The target is ribosomal-protein-S18-alanine acetyltransferase from Granulibacter bethesdensis. Its site, as first engaged by a 71-residue minibinder, centres on a helix and nearby loops and strands. All structures and outcomes here are computed predictions, not measurements.

Target sequence: MTAPLPDDHDAVIVVGPGHAALLAVLHEAAFPPEEQWDDASFIVQLQQPGTVALMAVAGEHATEPVGFVLFRTIFEDCEILTLAVAPYCRRQGIGGLLMRAAMKRAAEQGAEHMLLEVETTNLPARTLYDRLGFSAIGLRRHYYHGGGDALVLRRSLGRSLDSTKITGGE

Starting binder sequence: QSLAEARRRIRQRLKEKAREQIKENEDDEEVRSLALEILAGLNRSEANDEEYDGYDESESDADAARARANQ

In binder helix 1, L14 rests on a hydrophobic patch of target L22, V25, L26 and P65, while R7 and R11 pair with target E64, and R9 and R13 with target E28. In helix 2, V31 and L34 meet target H19, and I38 and L42 cover target P65. This design is the first reference, meaning the best design so far, to which each trial's changes are made. Changes always name binder residues.

Trial 1 introduces A6G+R7K+A35R, and the variant's predicted affinity comes out behind the reference. K7 still touches target Y88 but, despite keeping the charge, loses the salt bridge to E64. R35 reaches target G18 and H19, while the binder shifts and helix 1 gives up packing, including that of L14 on target P65. These losses may outweigh the new contacts.

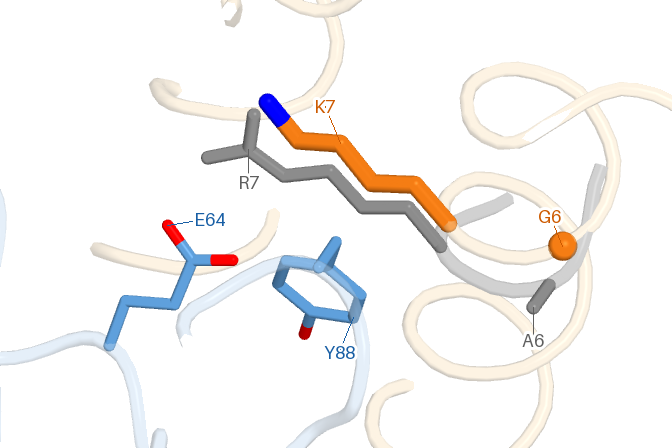
R7K and A6G near target E64 and Y88, with old side chains gray, new ones orange and target residues blue. In every panel, a dashed line is a polar contact in that particular model; the text follows the consensus of the predictions, so the two can differ.

In trial 2, with L3I+G41K+D63A, the binder is predicted to grip the target far worse. It can no longer be placed reliably. Previously, L3 touched target P87, G41 grazed target T63, and D63 had no steady partner. A lysine may crowd helix 2 against the target, but no change is tested alone.

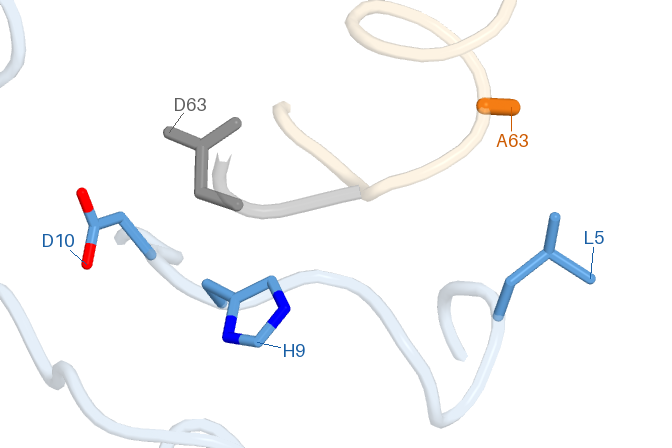
D63A laid onto the reference pose, near target L5, H9 and D10.

Trial 3 makes L3Y+I10V+S33A, and modelled engagement is essentially unchanged. Y3 adds target Y88 to its contact with P87, whereas the shorter V10 keeps target Y88 but leaves V25 and A29. Binder position 33 stays out of contact, and R44 and S45 release target H61 and E64. Gains and losses may cancel, and the reference stays.

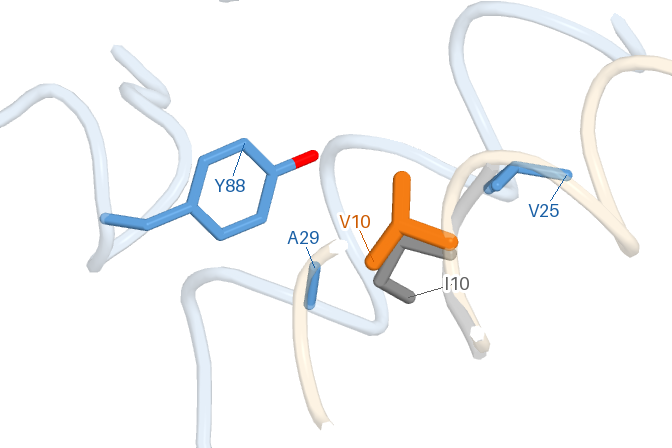
I10V with target V25, A29 and Y88.

The computed affinity of L14S+L34N+A64E, in trial 4, falls far behind the reference. No dependable complex emerges. L14 had filled the hydrophobic patch and L34 had lain against target I13 and H19, while loop residue A64 was free. Replacing both leucines with polar side chains probably removes the benefit of burying these surfaces.

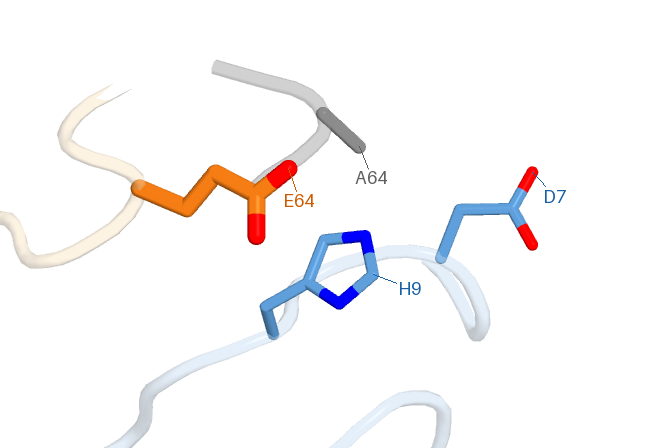
A64E laid onto the reference pose, near target D7 and H9.

With L3Y+G41N+R68M in trial 5, the expected grip is much weaker. The binder finds no settled position. L3Y was tolerated in trial 3 and R68 had no steady contact, so suspicion falls on G41N. As in trial 2, there may be little room for a side chain beside target T63.

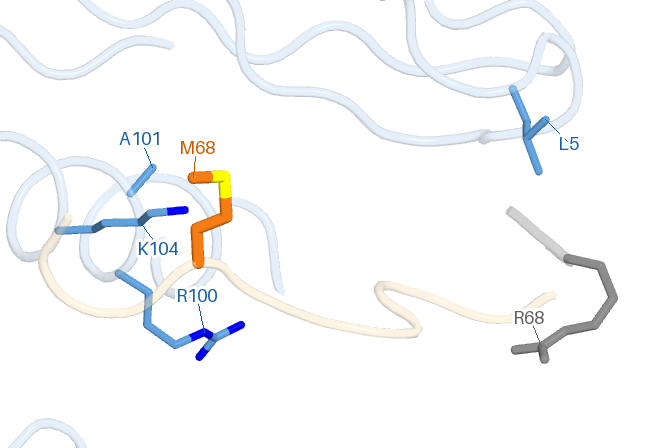
R68M laid onto the reference pose, near target L5, R100, A101 and K104.

For trial 6, L3I+V31N+L34N, the predicted result is a large loss of engagement. The variant's placement is too uncertain to assign contacts. In the reference, V31 and L34 cover target I13, G18 and H19. Asparagine is costly to bury and favors helices poorly, so both packing and helix 2 itself may suffer.

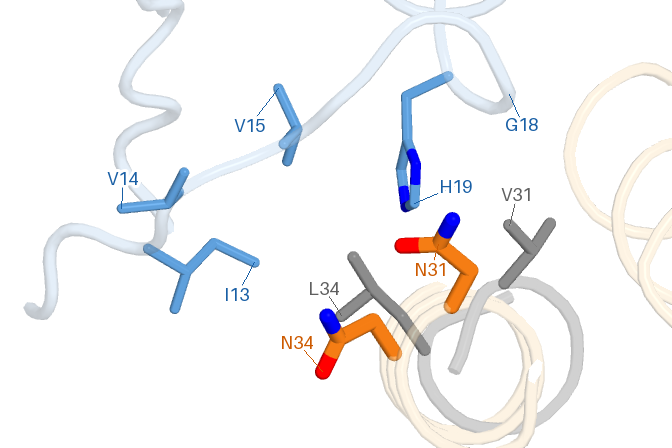
L34N and V31N with target I13, V15, G18 and H19.

Trial 7 tests L42Y+R44K+D63M, whose modelled affinity trails the reference. Y42 keeps target E64 but loses P65, K44 still meets target H61, and M63 finds target R90. The binder shifts, and S45 loses its hydrogen bond to target E64. The bulky ring may fit less well than leucine beside the proline.

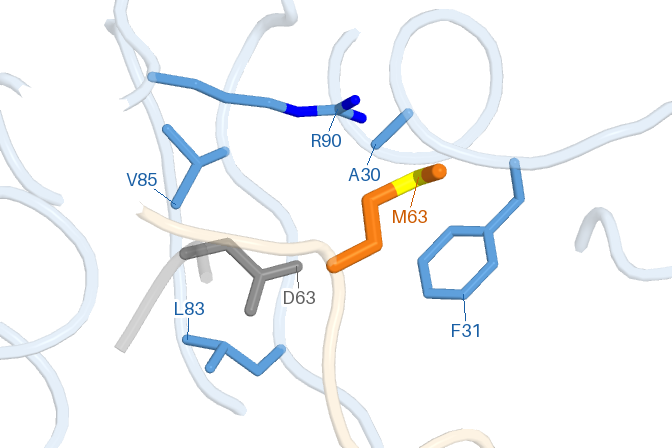
D63M near target F31, L83 and R90, with the old binder laid onto the new pose.

In trial 8, with A6V+I10V+A67K, the binder is predicted to grip better. V6 and V10 both lie on target Y88, and the binder shifts as a C-terminal strand joins the interface. K67, where alanine had no steady contact, forms salt bridges with target E79 and E117 and a backbone hydrogen bond with L81, despite the like charge of target R140 nearby. Binder R66 pairs with the backbone of target E117, and binder A65 meets target L116. This added surface plausibly explains the gain, although A67K is not isolated. All three changes enter the reference.

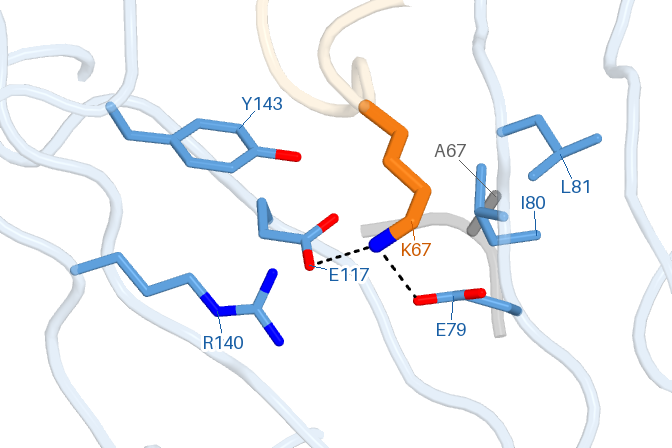
A67K near target E79, L81, E117 and R140, with the old binder laid onto the new pose.

Trial 9 adds Q21I+A35S+R66L, and computed engagement improves. I21 gives up glutamine's hydrogen bonds to target G18 and H19 but stays against H19 and L22, while S35 now hydrogen-bonds to that histidine. L66 loses the salt bridges to target E35 and E119, yet keeps its backbone bonds and its packing on target F31, E35 and Y144. Binder L42 also gains target P65. Nonpolar packing beside a small polar partner may suit the histidine's surroundings, but the credit cannot be divided. This variant becomes the reference.

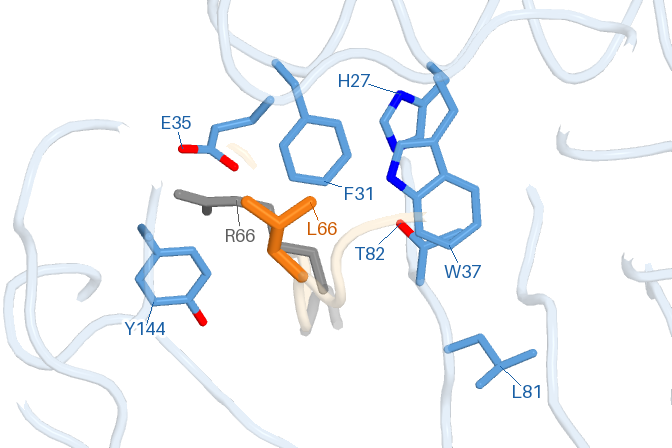
R66L with target F31, E35, W37 and Y144.

The predicted affinity of D61M+A62P+A64E, in trial 10, comes out even with the reference. In this binder loop, M61 loosens from target R90, P62 remains marginal, and E64 leaves target F31. As the pose shifts, binder A65 takes over target F31 from L66, and binder R68 pairs with target E79. The contacts appear to be traded, and the changes are not kept.

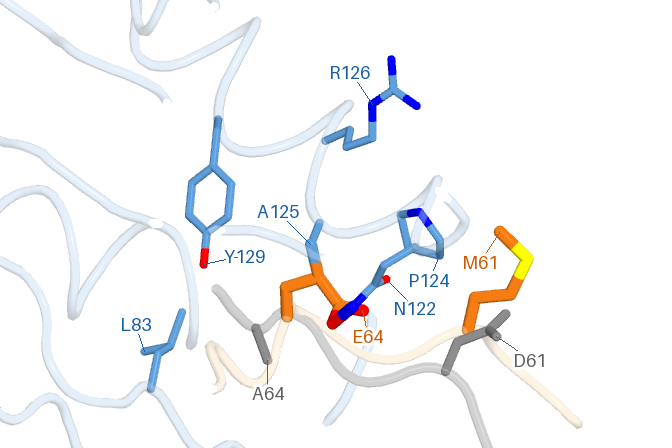
D61M and A64E near target L83, N122 and P124, with the old binder laid onto the new pose.

With L34V+L42D+Q71L in trial 11, the modelled grip weakens. V34 preserves the contacts with target I13 and H19, but D42 leaves target E64 and P65, and residue 71 moves from target Y143 to Q45. Binder I21 and S35 also lose target H19. A carboxylate replacing leucine beside a glutamate is a likely contributor.

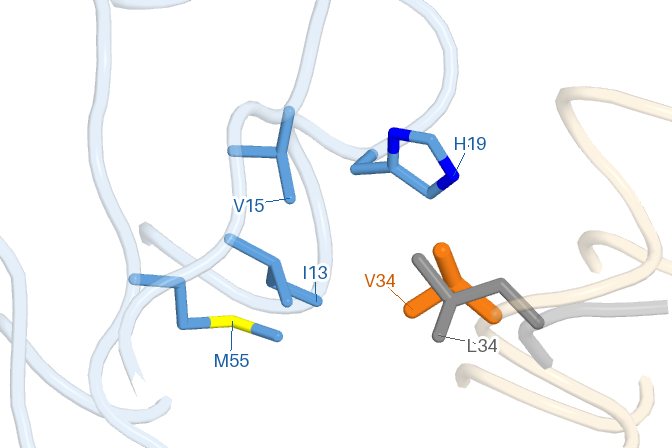
L34V with target I13, V15, H19 and M55.

Trial 12, R13I+A65L+L66R, leaves predicted engagement about where it was. I13 holds target V25 without the salt bridge to E28. L65 spreads across target L83, L116, V118 and Y129, while R66 recovers salt bridges to target E35 and E119 but loses its backbone bonds. More side-chain contact brings no evident net benefit, and the reference stands.

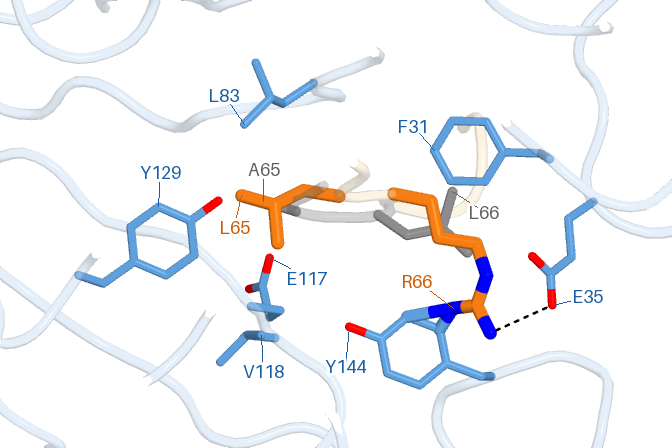
L66R and A65L with target F31, E35, L83, Y129 and Y144.

In trial 13, the expected affinity of L14R+V31F+E59D drops far below the reference. No credible bound arrangement remains. R14 would put a charge into the hydrophobic patch, and F31 a large ring where valine sat against target G18 and H19; binder E59 had no steady contact. Either of the first two changes could be responsible, consistent with trials 4 and 6.

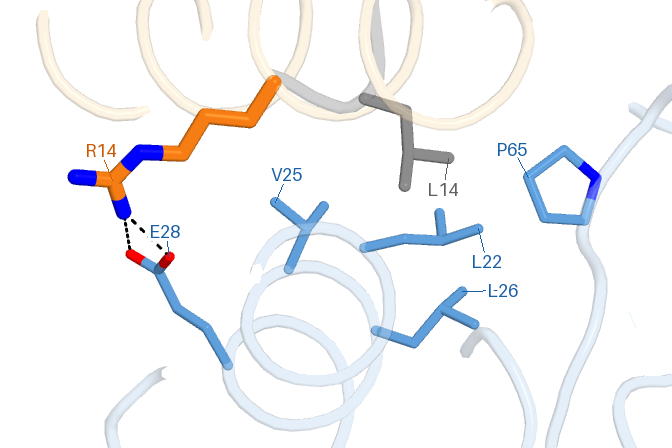
L14R with target L22, V25, L26 and P65.

Given R11A+I21M+A64E in trial 14, the binder is predicted to hold the target less well. A11 cannot keep the salt bridge to target E64, and binder E64 leaves target F31. M21 retains target H19 and L22, but the pose shifts and binder L14, S35 and L42 lose contacts. Since A64E was tolerated in trial 10, the helix 1 changes seem the likelier cause.

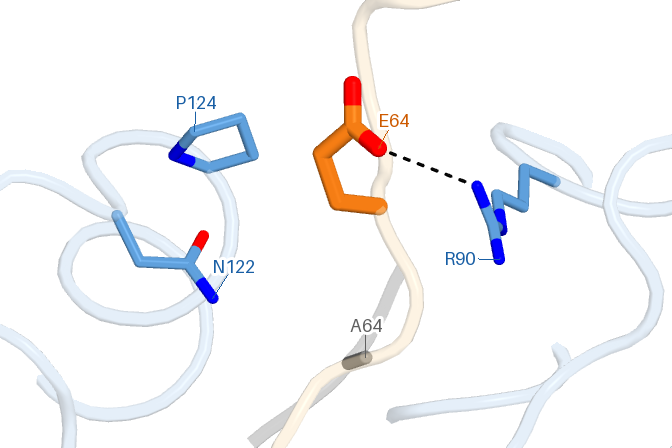
A64E near target R90, N122 and P124, with the old binder laid onto the new pose.

Trial 15 brings R7W+E37S+R44S, and the computed outcome is a loss of engagement. W7 lies against target E64 and Y88 but forms no salt bridge. Position 37 still only brushes target T63, and S44 no longer reaches target H61. That histidine contact was also lost in trial 3 without net cost, which points toward the missing charge at position 7.

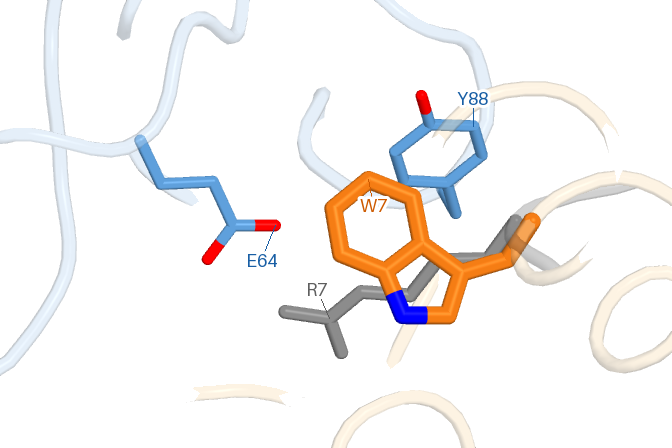
R7W with target E64 and Y88.

For R7E+R13K+A18R, in trial 16, predicted affinity comes out far behind the reference. E7 loses the salt bridge and carries the same charge as target E64. K13 preserves the contacts with target V25 and E28, and R18 leans on target L22. The binder shifts, losing contacts at V6, A65 and L66. Charge reversal is a plausible cause, though bulk at position 18 may contribute.

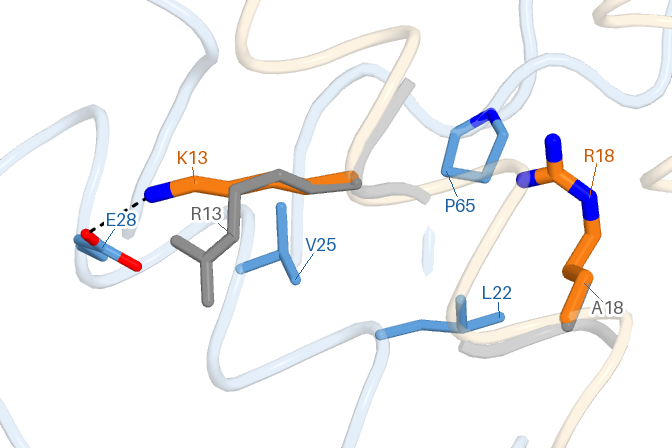
R13K and A18R with target L22, V25, E28 and P65.

With S45Q+E59S+L66P in trial 17, the modelled grip is about the same. Q45 loses the hydrogen bond to target E64, and S59 remains free. P66, which lacks a backbone NH, makes no steady contact, and the shifted binder loses further contacts with target P65, E79 and Y129. The contacts do not explain why this costs so little. The changes are not retained.

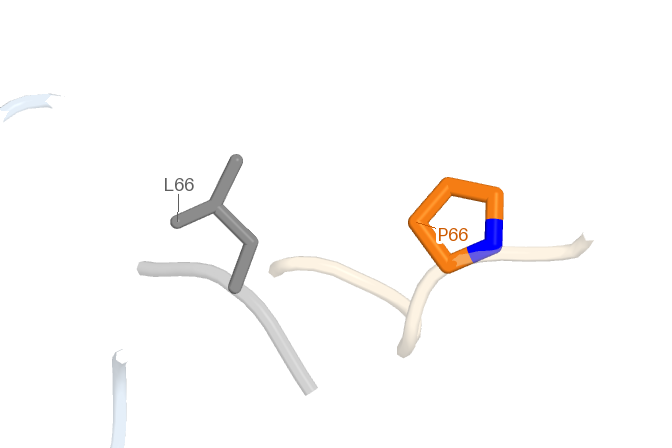
L66P, with the old binder laid onto the new pose and no target residue close enough to be drawn.

The best design overall is that of trial 9, carrying A6V+I10V+Q21I+A35S+R66L+A67K. It is predicted to bind far better than the start, with a confidently modelled interface.

Final binder sequence: QSLAEVRRRVRQRLKEKAREIIKENEDDEEVRSLSLEILAGLNRSEANDEEYDGYDESESDADAALKRANQ

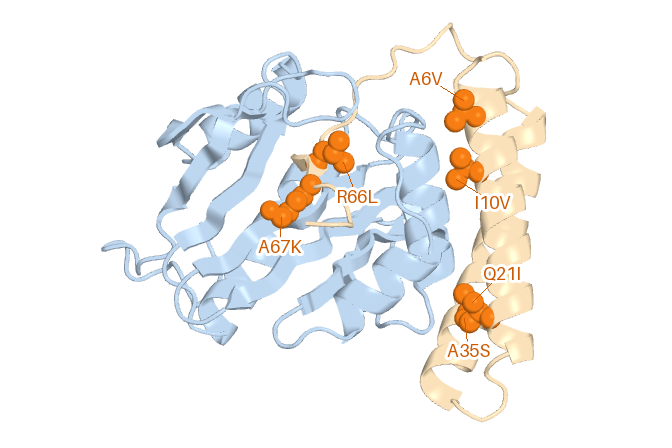
The final complex, with the target pale blue, the binder pale orange and side chains that differ from the start as orange spheres.

The predictions favor an aliphatic core on the two binder helices: L14 on target L22, V25, L26 and P65; I21, V31 and L34 around target H19, with S35 as a hydrogen-bond partner; and I38 and L42 on target P65. At its edge, they favor arginines at binder positions 7 and 11 facing target E64, and accommodate valines at 6 and 10 on target Y88. They also favor a strand at binder positions 65 to 67 that pairs with the backbone of target L81, L83 and E117 and offers a lysine to target E79. Position 66 and the loop before the strand tolerate varied side chains.

The changes to avoid are polar or charged residues at binder positions 14, 31, 34 and 42, aromatic rings at 31 and 42, larger residues in place of G41, and replacement of R7, especially by an acid. Each preference is inferred from changes made in combination.